Swapping side chains in a minibinder against a Methanosarcinaceae protein

The target is a pyridoxamine 5'-phosphate oxidase N-terminal domain-containing protein from Methanosarcinaceae.

Target sequence: MVKLPADVKEALANQQVASLVTADKNGVPNVCLMGFVQARDDETIIMANVFWKKTEANLKENPKAALSAYMPPMKAYQIKGSVELISEGPLMNEVIDWVASKMTNLKPKGAALLHVEEIYSVSP

Starting binder sequence: SLEEVYQRILKAARAEVKRLTAGETDKEVIKGHIYSTAYDLLDKSGLNDFNQAAMFLRMIKELIDELVN

Computed backbone of the complex, before any changes:
């Protein structure tokens, strides 16, 4: 299993916005912007679905995704994995509270877990 | 143009936030109305998710700078 290093977790927690890249079953890519992404544990990344439309549609037919993490000056990472969509239950409630703690009155449409498979970084 | 769409939505969001926050002095309460108003208007806009997210980030910054800071 691929474990998230501490520097990757830091970049995820402190970046202002991330990009999530998905594709449909024919490989047509889509990119969306996300403001709510963080490591949940060493192997998973939790995300809030605030505006997803094409992103969610892609993930329902192709769970593979790539996620950017960038924290200046030189912390840059690409994380690839498989996404599990979540619409209810304790983890969804946790994401609701997390989003509200950062942006009062904002309610996500859903949540997602990225199960980490590959990590690419700027390497000295 | 997307800029014209943005400016129309921004104008509507500004007016609604001002209405909801008349007499309000708590900066966090005002920000909460900004977040929810911007989200609601963009969600109903018919724009794709990339444009909604990008416009949301721009709009909340502009409204916070104008109405809170």

Every structure and binding outcome here is a computed prediction rather than a measurement.

The first trial makes two swaps in the starting binder, Y35M and Q52V, which together are expected to lower affinity sharply. In the starting design, Y35 on helix 2 rests against the target's M103 and T104, while Q52 on helix 3 lies against the target's F51. With both changed, the binder can no longer be placed reliably on the target. Losing the broad aromatic face of tyrosine may matter, as may putting a short, branched valine in a helix, but this trial cannot separate the two. The starting design remains the parent, meaning the best design so far and the one that receives the next swap.

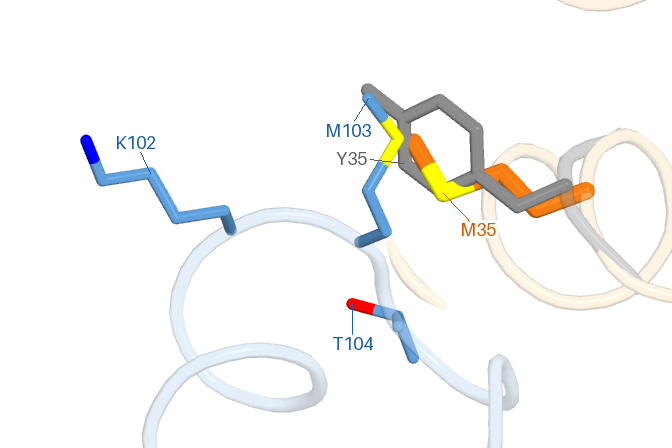
The binder's Y35M swap near target residues K102, M103 and T104, with the old side chain in gray, the new one in orange and the target's residues in blue. In every panel, a dashed line is a polar contact in that particular model; the text follows the consensus of the predictions, so the two can differ.

If G32Q and D43S are engineered into the parent, the target is predicted to find it a far looser partner. Both positions are on binder helix 2. The backbone of G32 forms a hydrogen bond with the target's N105, and D43 forms a salt bridge with the target's K109. The variant has no dependable bound arrangement to inspect. Glutamine could crowd a close approach that glycine allows, and serine lacks the negative charge that attracts lysine, so either swap might be responsible. Neither is kept.

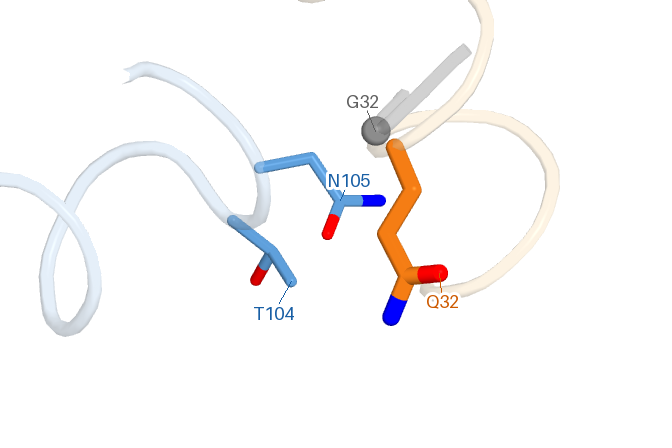
The binder's G32Q swap, shown with target residues T104 and N105.

I60V is likely a wash for predicted binding. The binder's I60, on helix 3, touches the target's M103, whereas valine, one carbon smaller, makes no consistent contact with the target. Since the contact disappears at no evident cost, it probably contributes little. The parent keeps I60.

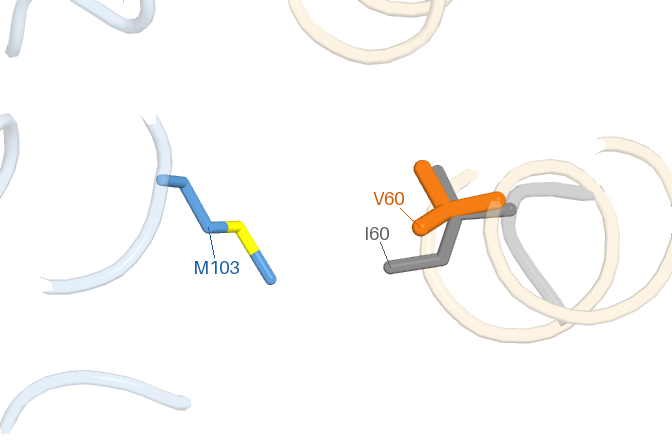
The binder's I60V swap beside the target's M103.

The predicted binding verdict on Y39S and A53M together: improved. On binder helix 2, Y39 lies against the target's V50, F51 and L106, and the smaller serine retains only F51. On helix 3, A53 reaches only the target's L33, while methionine extends to M34 and F51 as well. A long, flexible, nonpolar side chain seems well suited to this greasy patch, and removing the tyrosine may give it room near F51. Because the swaps arrive together, the credit belongs to the pair. Both are carried into the new parent.

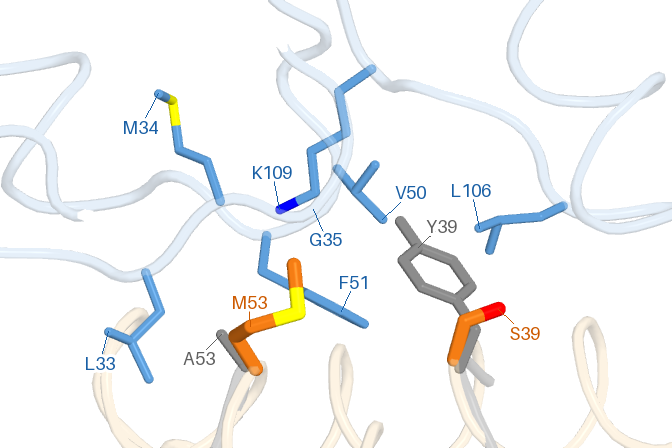
The binder's Y39S and A53M swaps among target residues including L33, M34, V50, F51 and L106.

Should the binder carry D49W, its predicted affinity will fall steeply. D49, on binder helix 3, nestles against the target's F51 and W52. It also forms hydrogen bonds with the target backbone at K53 and T55 and with the T55 side chain, where a target loop runs into a helix. A carboxylate suits such a place because it can accept bonds from both backbone NH groups and a hydroxyl. Tryptophan cannot do that job and is much bulkier, which may be why no convincing complex emerges. The parent keeps D49.

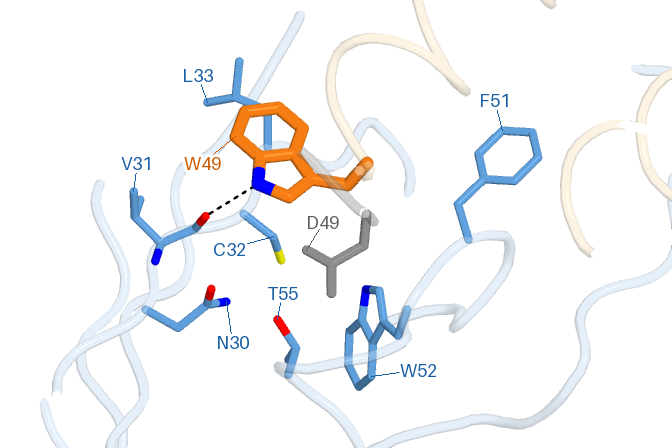
The binder's D49W swap, with target residues including N30, C32, F51, W52 and T55.

The variant with D49I and M53V is predicted to show much weaker binding than the parent. Isoleucine has no side-chain oxygens to replace the aspartate's hydrogen bonds to the target's K53 and T55. Valine is probably too short to span the target's L33, M34 and F51 as methionine does. The variant's position on the target is uncertain, and the damage could come from the polar loss, the nonpolar loss or both. Both swaps are dropped.

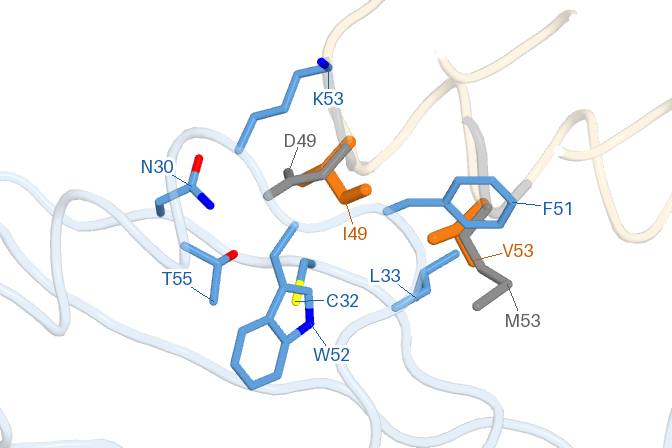
The D49I and M53V variant laid onto the parent's pose, with target residues including L33, F51, W52, K53 and T55.

D49R in the binder is expected to lower affinity greatly. Here there is a modelled complex to read: arginine leans on the target's F51 and K53, but the hydrogen bonds to K53 and T55 are gone, and its positive charge sits close to that of the target's K109. Nearby contacts shift too. The binder's L42 now meets the target's F51 while its S39 loses that contact, and its M53 lets go of the target's M34. Lost hydrogen bonds and charge repulsion plausibly combine, and the parent is unchanged.

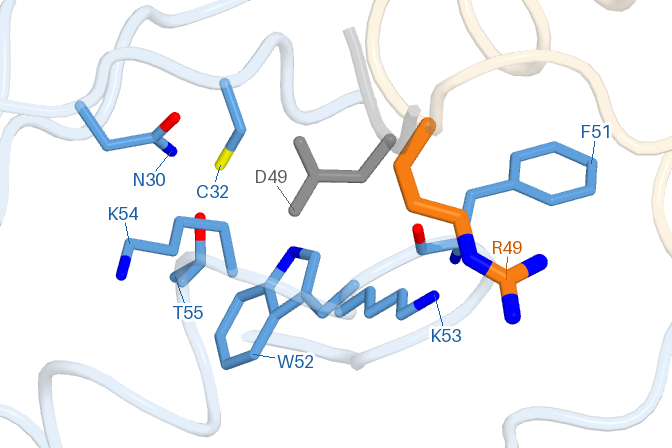
The binder's D49R swap, with target residues including F51, W52, K53, K54 and T55.

With D49L built in, the binder is expected to be a much looser partner for the target. Leucine is close to aspartate in shape, branching at the same carbon, but it ends in methyl groups where aspartate has oxygens. It cannot accept hydrogen bonds from the target's K53 and T55, and the variant finds no trustworthy fit. This suggests that the site depends on the carboxylate's chemistry, and that filling the space is not enough. D49 stays.

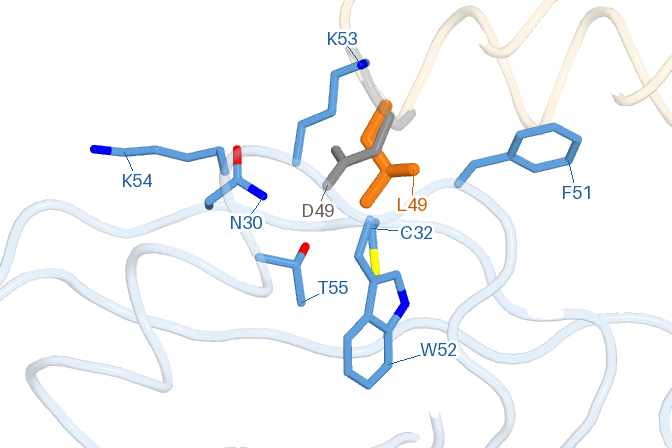
The D49L variant laid onto the parent's pose, with target residues including C32, W52, K53 and T55.

F56E is likely a major setback for predicted binding. The ring of F56, on binder helix 3, sits among the target's F51, M103 and L106, bridging nonpolar side chains from two loops. With glutamate there, the prediction no longer settles on a bound arrangement. Burying a charge means stripping away its water, and these neighbors probably offer little in return. The parent retains F56.

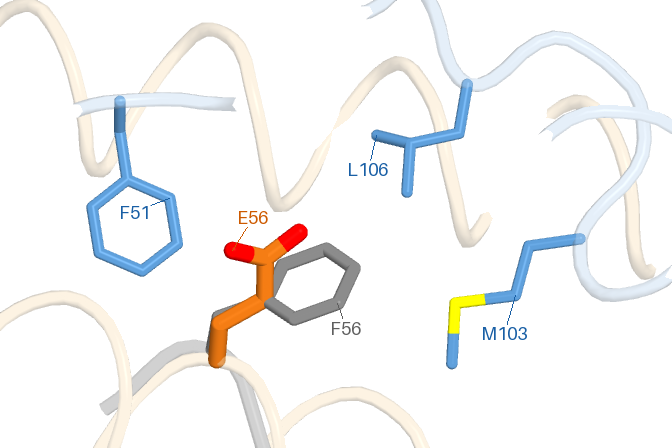
The binder's F56E swap among the target's F51, M103 and L106.

For D49Y, the computed binding verdict is much worse. Tyrosine does have an oxygen that can form hydrogen bonds, but it is a neutral hydroxyl at the far end of a large, rigid ring. That is probably a poor substitute for a carboxylate tucked against the target's K53 and T55, although the complex is too uncertain to show where the ring would go. The swap is discarded.

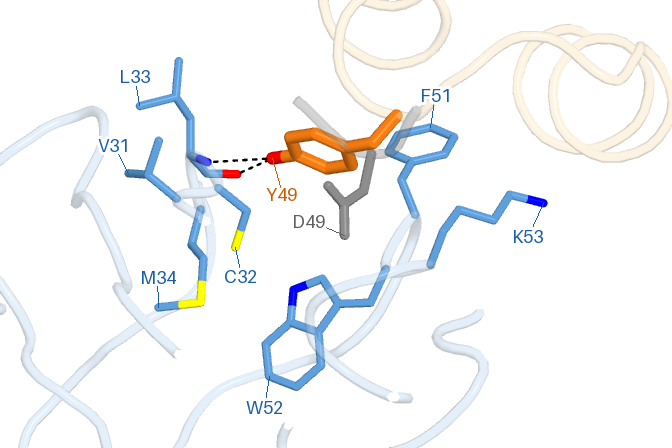
The binder's D49Y swap, with target residues including C32, L33, F51, W52 and K53.

Should the binder carry F56P, its affinity is predicted to drop a long way. Proline removes the ring that contacts the target's F51, M103 and L106. It also lacks the backbone NH needed for regular helical hydrogen bonding, so it may distort binder helix 3. With no reliable placement on the target, lost contact and a disturbed helix cannot be told apart. The parent stands.

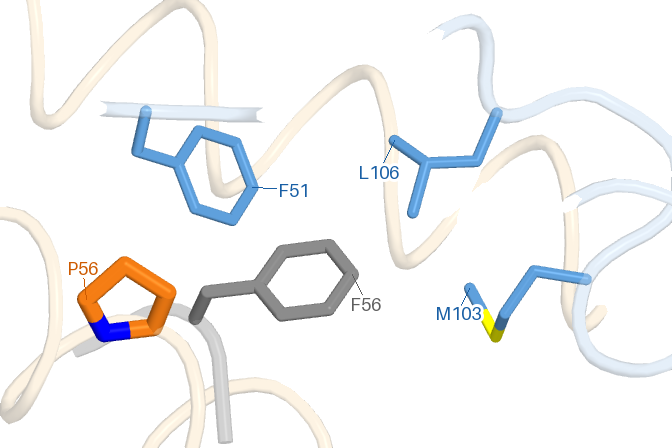
The binder's F56P swap, shown with target residues F51, M103 and L106.

The F56L variant is expected to bind far more weakly than the parent. Leucine is nonpolar and comfortable in a helix, yet it touches only the target's F51, giving up M103 and L106. Elsewhere, the binder's D49 loses its hydrogen bond to the backbone of the target's T55, and its M53 slips away from the target's M34. Being hydrophobic is apparently not sufficient here, and the reach and flat face of phenylalanine may help seat the whole helix. F56 is retained.

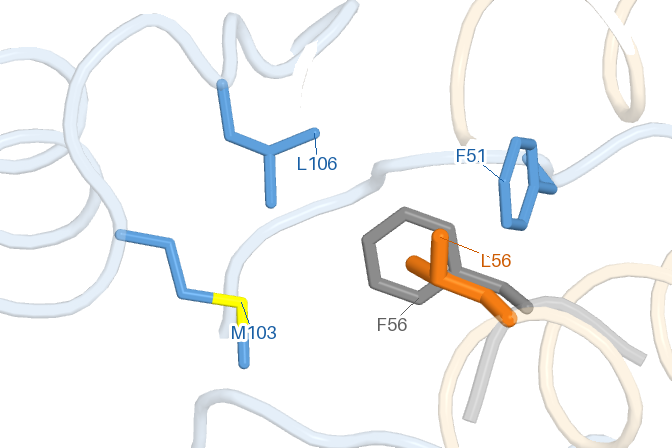
The binder's F56L swap next to the target's F51, M103 and L106.

Q52I in the binder is expected to raise affinity for the target. Both glutamine and isoleucine lie against the target's F51 from helix 3, but isoleucine offers the ring a wholly nonpolar surface, which is a plausible source of the gain. The backbone of the binder's D43 also picks up a hydrogen bond to the target's K53, while its D49 stops touching the target's F51. The similar Q52V was part of a poor pair in the first trial, but it came with Y35M in a different parent, so valine's own effect remains unknown. I52 joins the parent.

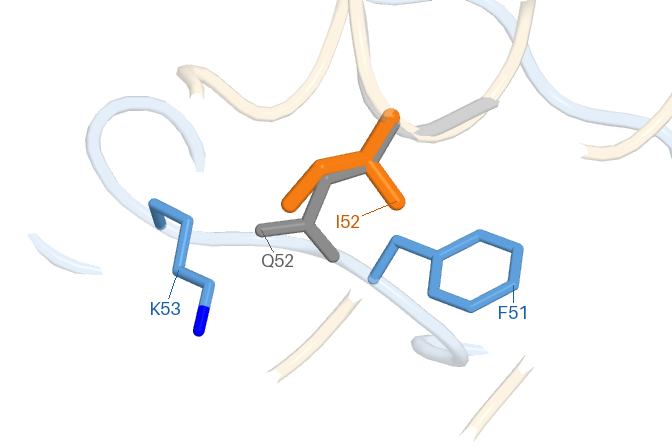
The binder's Q52I swap beside target residues F51 and K53.

If D49E is engineered into this parent, the target is predicted to find it a tighter partner. Glutamate keeps the carboxylate and carries it one carbon farther out. It preserves the hydrogen bonds to the target backbone at K53 and T55 and to the T55 side chain, and adds a bond to N30 on a target strand. Where aspartate rests against the target's C32, W52 and K53, glutamate rests against C32, K54 and T55. The binder's D43 also gains contact with the target's F51, and its F50 loses the target's C32. Every replacement that fares badly at this position removes the acid, so the likely advantage here is the same chemistry with longer reach. E49 is carried forward.

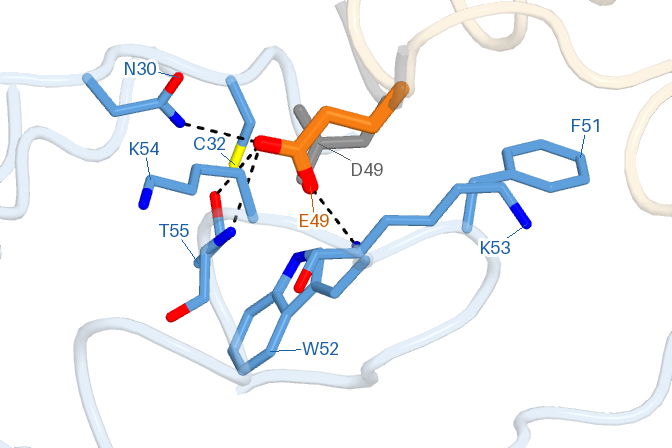
The binder's D49E swap, with target residues including N30, C32, K53, K54 and T55.

I60L is predicted to be a wash. In the current parent, I60 only grazes the target's M103. Leucine makes fuller contact with it, but the binder's M53 loses touch with the target's M34. These changes may cancel, or both may be minor, which would agree with the earlier indifference to valine at this position. The parent keeps its isoleucine.

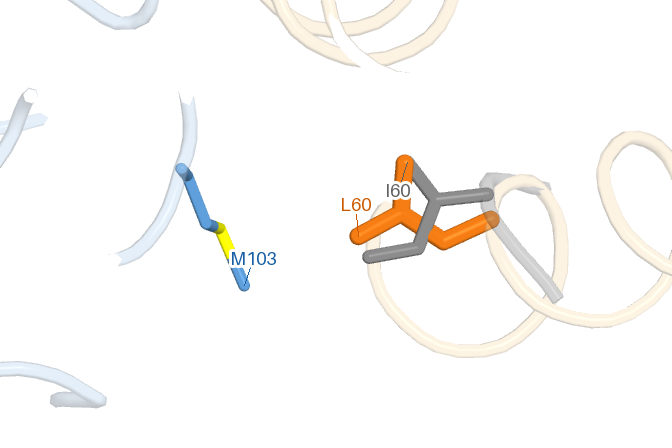
The binder's I60L swap, shown with the target's M103.

The modelled binding verdict on Y35F: steady. Phenylalanine on binder helix 2 lies against the target's M103 and T104 just as tyrosine does, so the hydroxyl appears dispensable and the ring seems to supply the contact. That fits the poor showing of the pair containing Y35M, without proving that methionine is to blame. Y35 stays in the parent.

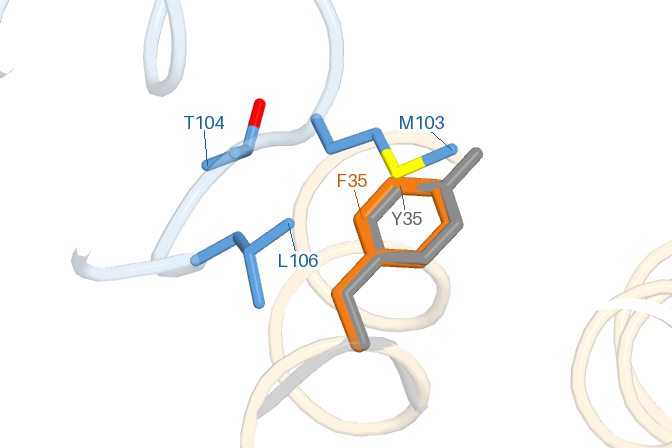
The binder's Y35F swap near the target's M103, T104 and L106.

Should the binder carry A15E, its affinity is expected to hold about level. This position is on binder helix 1, and neither alanine nor glutamate makes a lasting contact with the target. The added charge presumably sits too far from the interface to matter, and the swap is not adopted.

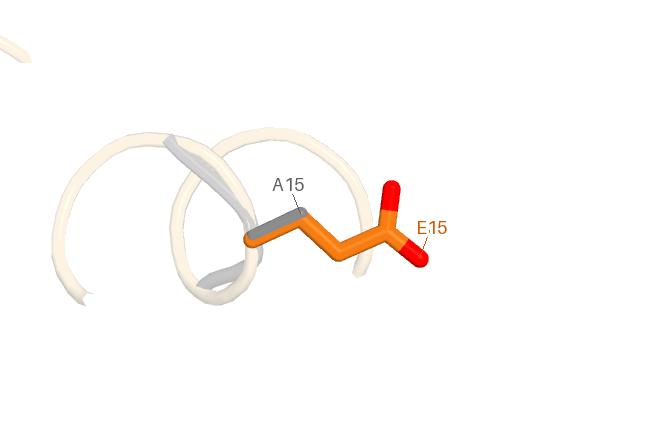
The binder's A15E swap, with no target residue near enough to be drawn.

The best design overall carries Y39S, D49E, Q52I and A53M. It is predicted to bind far better than the starting design, and its interface is modelled with confidence.

Final binder sequence: SLEEVYQRILKAARAEVKRLTAGETDKEVIKGHIYSTASDLLDKSGLNEFNIMAMFLRMIKELIDELVN

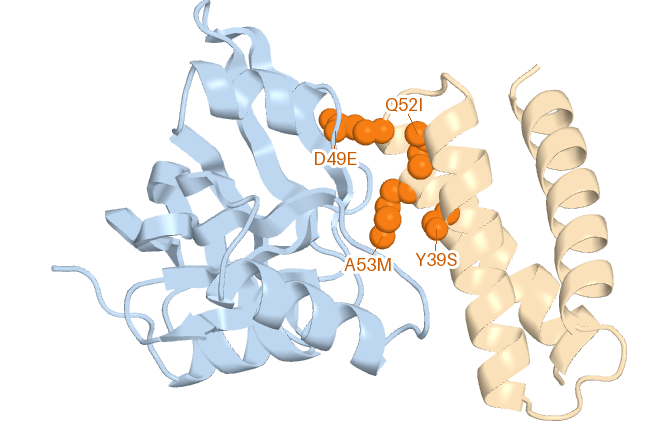
The whole final complex, with the target in pale blue, the binder in pale orange and the side chains that differ from the start as orange spheres.

Against this target, the predictions favor an acidic anchor next to a nonpolar face on binder helix 3. The anchor is position 49, where glutamate does better than aspartate and forms hydrogen bonds with the target's N30, K53 and T55. The nonpolar face centers on the target's F51. It is best served by isoleucine at binder position 52, phenylalanine at 56 to reach the target's M103 and L106, and methionine at 53 to cover the target's L33 and M34, though that methionine's benefit is seen only together with serine at 39. The binder's F50 extends the face to the target's V31 and L33, but is never varied.

Binder helix 2 supports this arrangement with an aromatic ring at 35, where tyrosine and phenylalanine serve about equally. Its G32 forms a backbone hydrogen bond with the target's N105, and its D43 forms salt bridges with the target's K53 and K109. The predictions favor keeping both, although they are only tested as a pair. Modest nonpolar swaps at binder position 60 and a glutamate at 15 make little difference. What the predictions most clearly disfavor is trading the acid at 49 for a nonpolar, aromatic or positive side chain, or trading the ring at 56 for an acid, a proline or even a leucine.